The most distinctive feature of this site is a histidine on a target helix that meets an aromatic, a basic and an acidic side chain of the binder at once. The target is a lipoprotein from Sphingobacteriaceae, possibly shown here as only one of its domains, and the binder is a 94-residue helical minibinder.

Every structure and every binding outcome described here is computational: they were computed by models, not measured in an experiment. Whether any of these designs really binds is unknown.

Target sequence: MLTGTLWSCNNPRHAENKDVSDTSEAKNHQHGQASEKLVLNNGVKWRVDLSTNSNVRNLQEILKKSNNGSGQSLPAYKKTQEDLQHGIDKMIIECKMKGPDHEALHKWLEPLIAQVAELKQASTVPDAASALKAIDAQADLYNQYFEL

Starting binder: GILRRFLRFIRRNGLSDEEVLELFKENHHDLDDQELLFYWRFKDFVSSLRSGVPVSPDELDDYFDKKIFGRNPEEEREFLERIARKILRIARAR

Predicted starting complex, target first:
């Protein structure tokens, strides 16, 4: 019920686990407002538009390059954070999605926004690496829940 | 709620919904994570007015109250003051 604090970039208390297929409560969580968890659209992936898909693929490419490069210094992590932030901003600016697919995108992107903010605040290499690991995992979830 | 209060604020200051969207867009680098989410939902609201399928301001306010502010009126007031001050500052710099 205090799900408004789920967005807090400091310590997301909400469990990240996918609800284990408890669809019996879905009516209250499907279309409104209150559903905090990303789930499939009745077993089917949510549809995104071309710009959203392209922008997510760009985020995934940024992460791939960071993981393959020498991204173990604070300056390298800062550059990665700036690139990710630009990609997120572009996605939000260009997004024209509406309806339930758009609400699902919100549930996926909101944790990612918080995680990129955590990377921005990281002041040590271990903290930055930990934040980036969370970002990488969240970005990969896109493939499980969304498609063109 | 915060969206309704923000709408009243921008109206009182002679700013249109579209002008404020453009100010957010042009200055997105200055938005923290909560402000970026507010911008995104404000964009949803403005878009809904044009599409003829309105998104209720009350539904968006409920989203912010529950998800962002945890029904804490002090945090809500502080956020409104912060984002309102930011928009005026940006608008004056144009």
């Amino acid at each position: 019920m205090l799900t408004g604090t789920l967005w807090s970039c400091n310590n997301p208390r909400h469990a990240e686990n996918k609800d284990v297929s408890d669809t019996s409560e879905a009516k209250n969580h499907q279309h409104g407002q209150a559903s905090e968890k990303l789930v499939l659209n009745n077993g089917v992936k949510w549809r995104v538009d071309l710009s959203t898909n392209s922008n997510v693929r760009n985020l995934q490419e940024i992460l791939k390059k960071s993981n393959n490069g020498s991204g173990q210094s604070l300056p390298a992590y800062k550059k990665t954070q700036e690139d990710l932030q630009h990609g997120i901003d572009k996605m939000i600016i260009e997004c024209k999605m509406k309806g339930p697919d758009h609400e699902a995108l919100h549930k996926w992107l909101e944790p990612l926004i918080a995680q990129v903010a955590e990377l921005k605040q990281a002041s040590t290499v271990p903290d930055a690496a930990s934040a980036l690991k969370a970002i990488d995992a969240q970005a990969d979830l896109y493939n499980q829940y969304f498609e063109l | 709620g915060i969206l309704r209060r923000f709408l009243r604020f921008i109206r009182r200051n002679g700013l249109s919904d579209e002008e404020v969207l453009e100010l957010f867009k042009e200055n997105h680098h200055d938005l923290d994570d909560q402000e970026l989410l507010f911008y995104w939902r404000f964009k949803d609201f403005v878009s809904s007015l044009r599409s003829g399928v309105p998104v209720s301001p009350d539904e968006l306010d409920d989203y912010f109250d529950k998800k962002i502010f945890g029904r804490n009126p002090e945090e809500e007031r502080e956020f409104l003051e912060r984002i309102a001050r930011k928009i005026l500052r940006i608008a004056r710099a144009r």

That histidine is the target's H106. In the starting design, the binder's W40 packed against it, R41 packed on it and hydrogen-bonded to it, and D44 hydrogen-bonded to it. All three sit on helix 3 of the binder, which supplied most of the interface. Around H106 the target offered a greasy strip (I92, I93, L105, L109, I113, A114, A117) edged with charge: the acids D89, E103 and E110, and the base K98 on a loop. The binder's L36, L37 and Y39 covered parts of the strip, while K43 reached the backbone of the target's C95. Helix 2 added K25 and H28, and helix 4 added Y63 and K67, both at E110.

## Mutant 1: Q34->K

Q34->K, on helix 3 of the binder, ranked better than the starting design and became the running best. Neither the old glutamine nor the new lysine held a steady contact with the target, though the binder's modelled placement moved a little. The mutation swapped a neutral polar side chain for a positively charged one, but the contacts do not explain the gain.

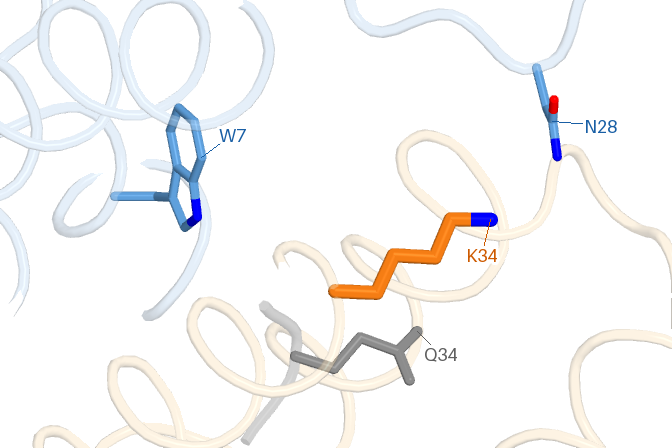
Close-up of Q34->K, with the old side chain in gray, the new one in orange and the target's W7 and N28 in blue. Dashes in these pictures mark polar contacts in a single prediction; only those that persist from model to model count as bonds in the text.

## Mutant 2: K67->V

K67->V, on helix 4, was far less likely to bind, by the model, and the running best stayed as it was. K67 had formed a salt bridge with the target's E110. Valine has no charge to offer that acid, which probably contributed to the loss. The model gave no reliable placement for this mutant, so its new contacts cannot be read.

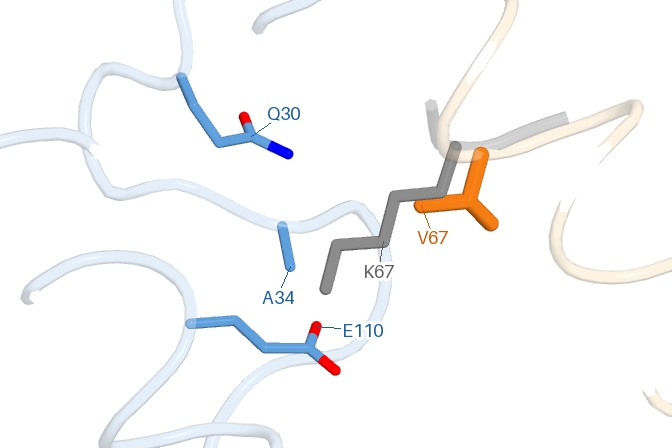
Close-up of K67->V, the variant laid onto the earlier design's pose, with the target's Q30, A34 and E110.

## Mutant 3: R41->Y

R41->Y, at the center of helix 3, was computed to be strongly unfavorable, so the running best was kept. R41 had paired with the target's E103 and lain against H106. The tyrosine still packed on H106 and gained a hydrogen bond to E110, but the salt bridge with E103 was gone, and the binder's Y63 no longer packed on E110. The likely reason is the lost pairing with E103, which one new hydrogen bond did not make up for.

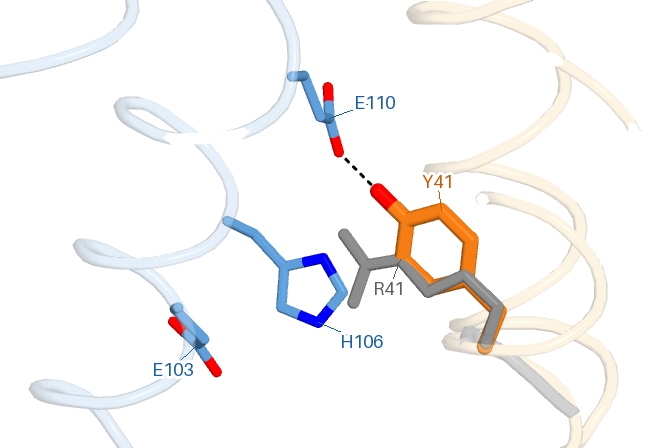
Close-up of R41->Y, with the target's E103, H106 and E110.

## Mutant 4: S51->Q

S51->Q, near the end of helix 3, ranked far worse than the running best and was not carried forward. S51 had made only a marginal contact with the target's K98. Glutamine is larger and still uncharged, and the model found no dependable position for the mutant. With so little contact before and none readable after, the size of the drop remains unexplained.

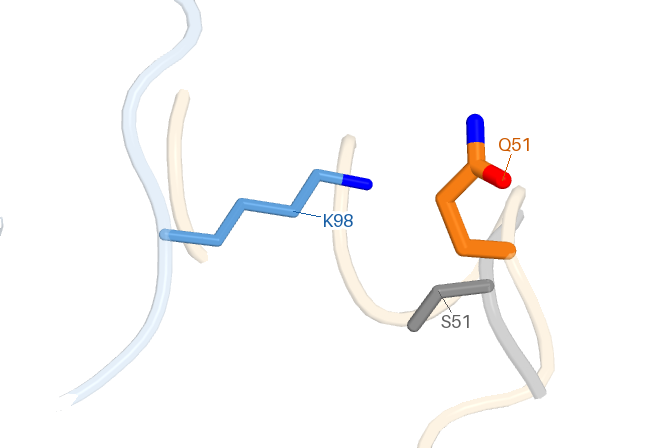
Close-up of S51->Q, the variant laid onto the earlier design's pose, with the target's K98.

## Mutant 5: E59->Y

E59->Y, on helix 4, was predicted to impair binding badly, and the running best stood. E59 had no steady contact with the target, so no known interaction was given up. The mutation replaced an acid with a bulky aromatic, and the modelled complex lost its trustworthy pose. The contacts offer no explanation.

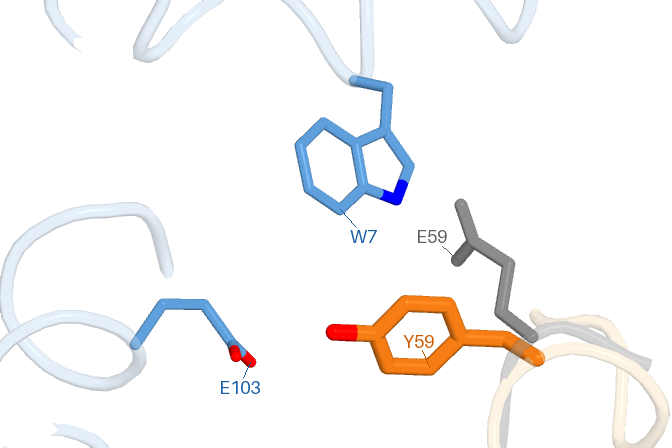
Close-up of E59->Y, the variant laid onto the earlier design's pose, with the target's W7 and E103.

## Mutant 6: D44->N

D44->N, on helix 3, was much less likely to bind, by the model, and the running best did not change. D44 had hydrogen-bonded to the target's H102 and H106 and packed on H102. Asparagine is nearly the same size and still polar, but it carries no negative charge. That lost charge, next to two histidines, is the most likely reason, though the mutant's placement was too uncertain to show which contacts survived.

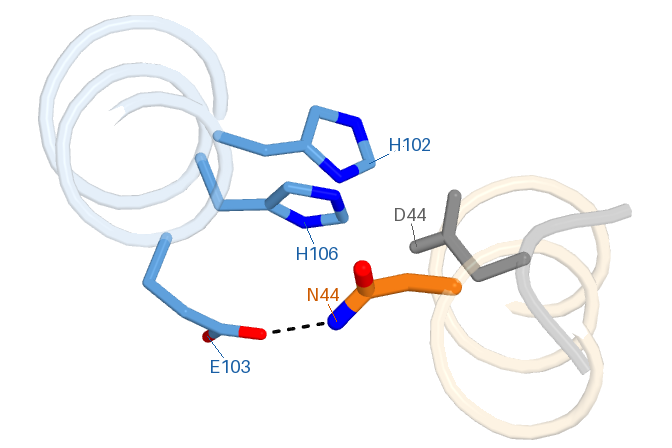
Close-up of D44->N, with the target's H102, E103 and H106.

## Mutant 7: D33->E and K43->L

D33->E and K43->L, both on helix 3, were made together, and the pair was computed to be highly unfavorable; the running best was retained. At position 33 the longer acid moved its packing from the target's A117 to I113 and A114. At position 43 the lysine had packed on I93 and hydrogen-bonded to the backbone of C95, whereas the leucine only grazed I92. The binder's L37 also lost its packing on I113. The lost hydrogen bond may have mattered, but this mutant cannot separate the two mutations.

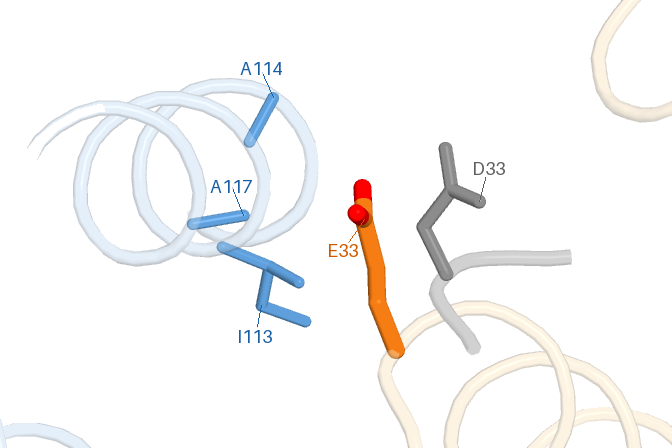
Close-up of D33->E, with the target's I113, A114 and A117.

## Mutant 8: R41->K

R41->K, which kept the positive charge at this position, ranked far below the running best and was dropped. The lysine still packed on the target's H106, but its salt bridge went to E110 instead of E103. The binder's placement shifted, K67 came to rest against the target's E36, and L37 lost its packing on I113. Since the tyrosine at this position had also lost E103, that pairing may be what the arginine was needed for.

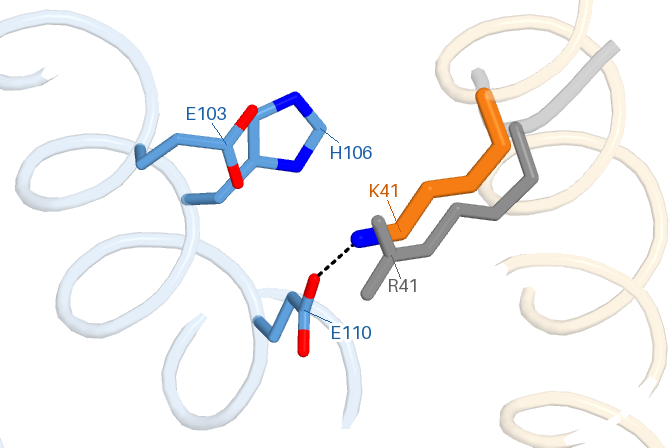
Close-up of R41->K, with the target's E103, H106 and E110.

## Mutant 9: L37->I and S47->M

L37->I and S47->M, both on helix 3, were made together and were predicted to improve binding, so the pair entered the running best. Isoleucine, a branched side chain of the same size as leucine, kept the packing on the target's E110 and I113. S47 had only skimmed K98, and the methionine made no steady contact. Elsewhere, the binder's K43 gained a hydrogen bond to the backbone of I92, while Y63 stopped packing on E110. The gain belongs to the pair, because neither mutation was tried alone.

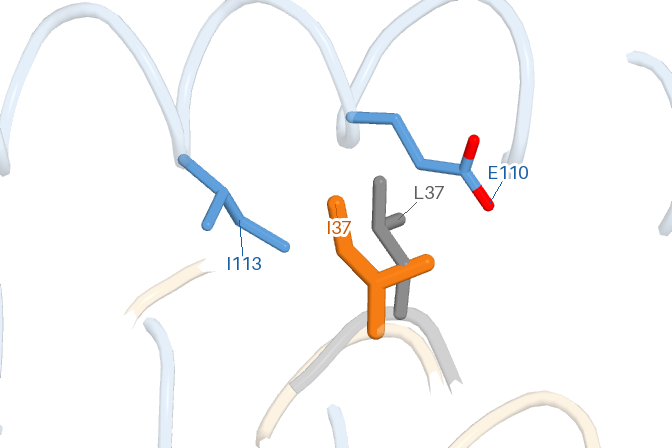
Close-up of L37->I, with the target's E110 and I113.

## Mutant 10: V53->E

V53->E, in the loop after helix 3, ranked far better and became the new running best. Neither the valine nor the glutamate had a steady contact with the target, yet the modelled pose shifted. A charged side chain generally suits an exposed loop better than a greasy one, but that is only a possible reason, and the contacts at this position do not account for so large a gain.

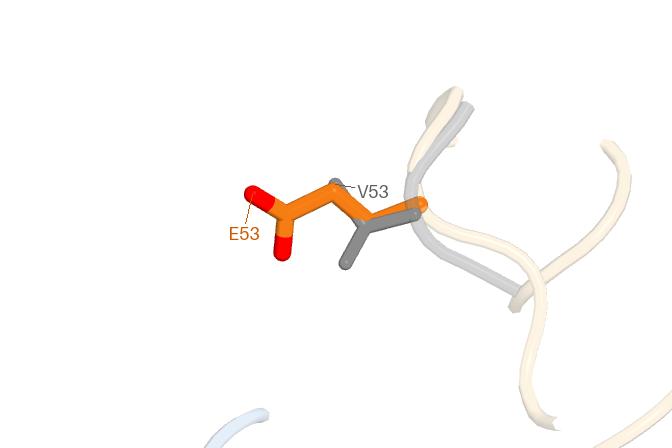
Close-up of V53->E, where no target residue is close enough to be drawn.

## Mutant 11: R41->S

R41->S was far less likely to bind, by the model, and the running best was left unchanged. In that design R41 formed salt bridges with both E103 and E110 of the target and packed on H106. Serine is too short and has no charge, so it could not be expected to replace those contacts. The model proposed no convincing pose for the mutant.

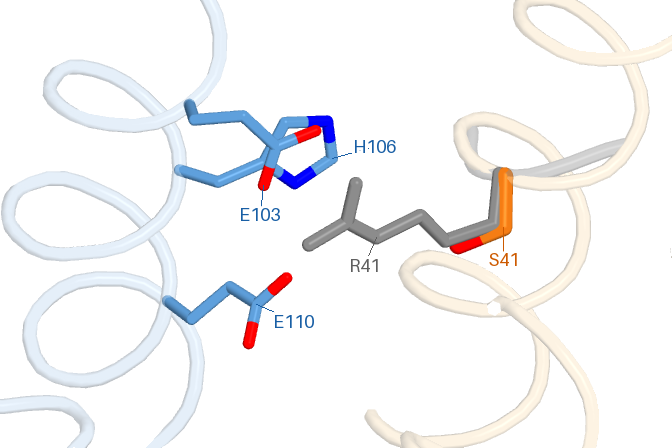
Close-up of R41->S, the variant laid onto the earlier design's pose, with the target's E103, H106 and E110.

## Mutant 12: L36->R and S51->D

L36->R and S51->D, both on helix 3, were made together and were computed to be strongly unfavorable, so neither was kept. L36 had packed on the target's I92 and I113. The arginine turned to Q85 and D89, with a salt bridge to D89, and the new aspartate formed another with K98. The binder's placement moved, and D33 picked up packing on I113. Two new salt bridges did not rescue the design, perhaps because a greasy contact had been given up for them.

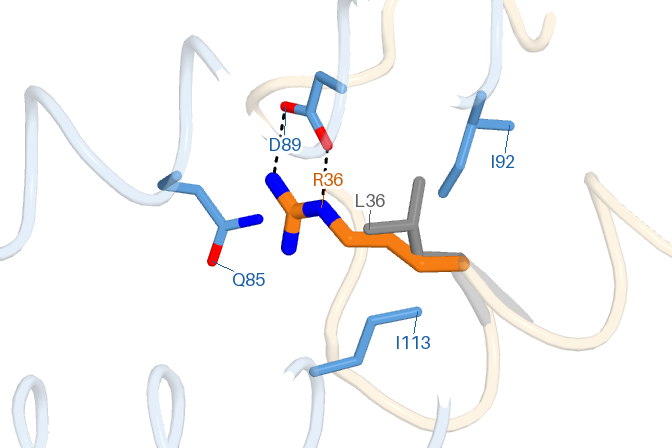
Close-up of L36->R, the old binder laid onto the new pose, with the target's Q85, D89, I92 and I113.

## Mutant 13: L36->R

L36->R, now without the change at position 51, was again predicted to impair binding by a wide margin, and the running best held. The arginine packed on the target's Q85 and paired with D89, but the leucine's packing on I92 and I113 was gone. The pose shifted, and K43 lost its hydrogen bond to the backbone of I93. This mutation was therefore enough on its own for a large predicted loss, most likely because a charged side chain replaced a greasy one over the strip.

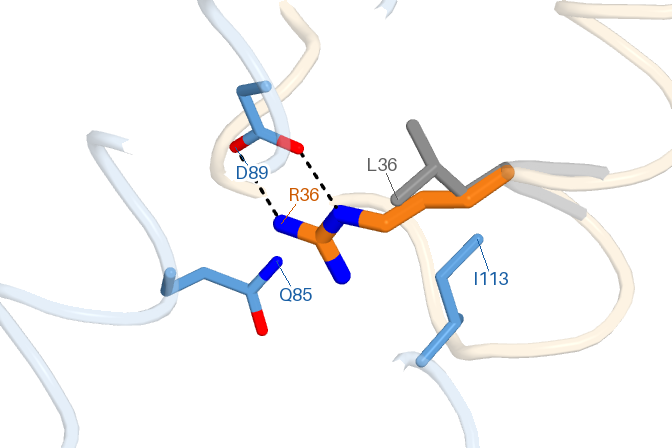
Close-up of L36->R, the old binder laid onto the new pose, with the target's Q85, D89 and I113.

## Mutant 14: H28->I

H28->I, on helix 2, ranked far worse, and the running best was kept. H28 had hydrogen-bonded to the target's D89 while packing on D89 and I93. The isoleucine kept both packing contacts but could not form the hydrogen bond, and the pose shifted. Losing the polar partner for D89 is the likely reason.

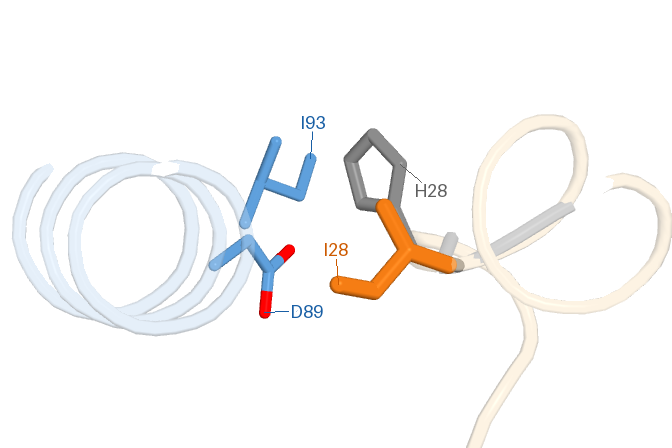
Close-up of H28->I, the old binder laid onto the new pose, with the target's D89 and I93.

## Mutant 15: L36->H

L36->H was much less likely to bind, by the model, and was not carried forward. It put a polar ring where leucine had packed on the target's I92 and I113. No reliable pose emerged, so the new contacts are unknown. As with arginine here, the loss of a greasy side chain is the simplest explanation.

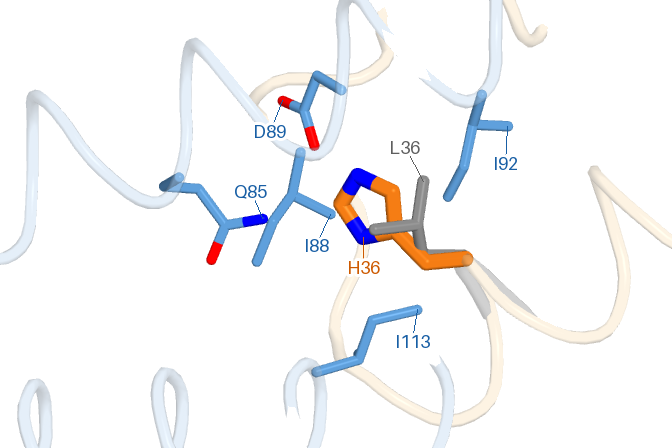
Close-up of L36->H, the variant laid onto the earlier design's pose, with the target's Q85, I88, D89, I92 and I113.

## Mutant 16: K67->R

K67->R was computed to be highly unfavorable, and the running best stayed in place. In that design K67 packed on the target's E36 and formed a salt bridge with it. The arginine kept the charge and the packing but not the salt bridge. The pose shifted, and the binder's R41 lost its pairing with E110. The larger head group may have fitted less well here.

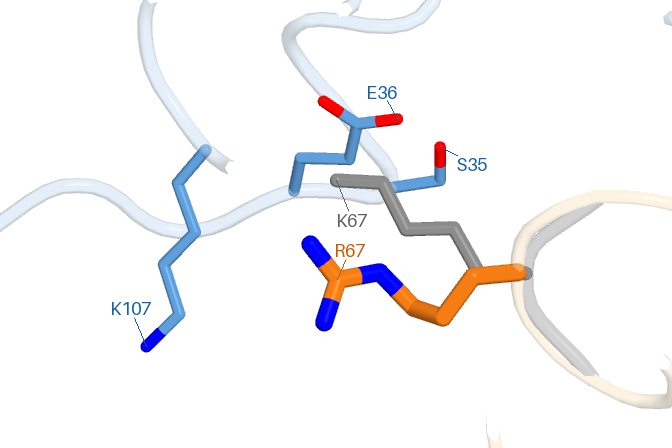
Close-up of K67->R, the old binder laid onto the new pose, with the target's S35, E36 and K107.

## Mutant 17: K43->L

K43->L, this time alone, ranked far below the running best and was rejected. K43 had hydrogen-bonded to the backbone of the target's I92, I93 and C95. The leucine, unable to form such bonds, packed on the target's W7 in a different overall pose. The lost hydrogen bonds probably explain much of the drop.

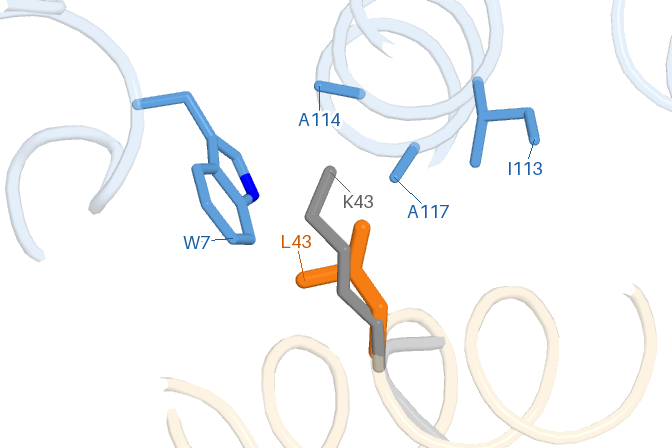
Close-up of K43->L, the old binder laid onto the new pose, with the target's W7, I113, A114 and A117.

## Mutant 18: K43->V

K43->V was predicted to impair binding severely, and the running best was unchanged. Valine is shorter than leucine and equally unable to hydrogen-bond to the backbone of I92, I93 and C95. The model reached no firm placement, but the likely reason is the same as for leucine.

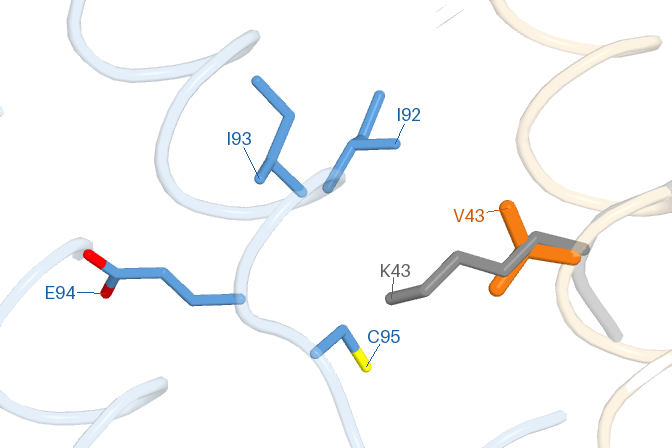
Close-up of K43->V, the variant laid onto the earlier design's pose, with the target's I92, I93, E94 and C95.

## The best design and what this target wants

The overall best was the V53->E mutant, which also carried Q34->K, L37->I and S47->M. It ranked far better than the starting design.

Final binder: GILRRFLRFIRRNGLSDEEVLELFKENHHDLDDKELIFYWRFKDFVMSLRSGEPVSPDELDDYFDKKIFGRNPEEEREFLERIARKILRIARAR

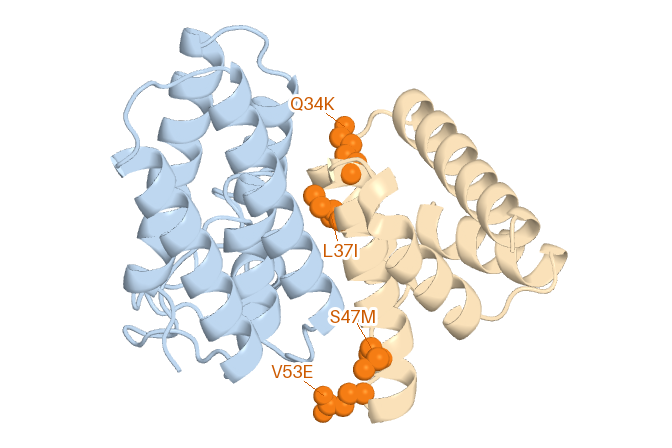
The whole final complex, with the target in pale blue, the binder in pale orange and the side chains that differ from the start as orange spheres.

The predictions favor a binder whose third helix carries the interface. Position 36 wants a greasy side chain over the target's I92 and I113; arginine and histidine both ranked far worse there, even when arginine found D89. Position 37 accepted isoleucine beside I113 and E110, though only together with S47->M. W40 packed on both H102 and H106 in the starting and final designs, but was never varied.

The polar positions were exacting. Position 41 favored arginine, placed to pair with E103; lysine, tyrosine and serine all ranked far worse. Position 44 favored an acid facing H102 and H106, position 43 a lysine reaching the backbone of I92, I93 and C95, and position 28 a histidine that could hydrogen-bond to D89. Position 67 favored lysine near E36 and E110, and keeping the charge with arginine was not enough.

The predictions advise against greasy side chains at 43 and 67, polar or charged ones at 36, and trading an established contact for a new salt bridge. Positions with little or no contact also mattered: Q34->K and V53->E were computed to help, and S51->Q and E59->Y to hurt, for reasons the contacts do not show. They are worth exploring, but without a confident rule.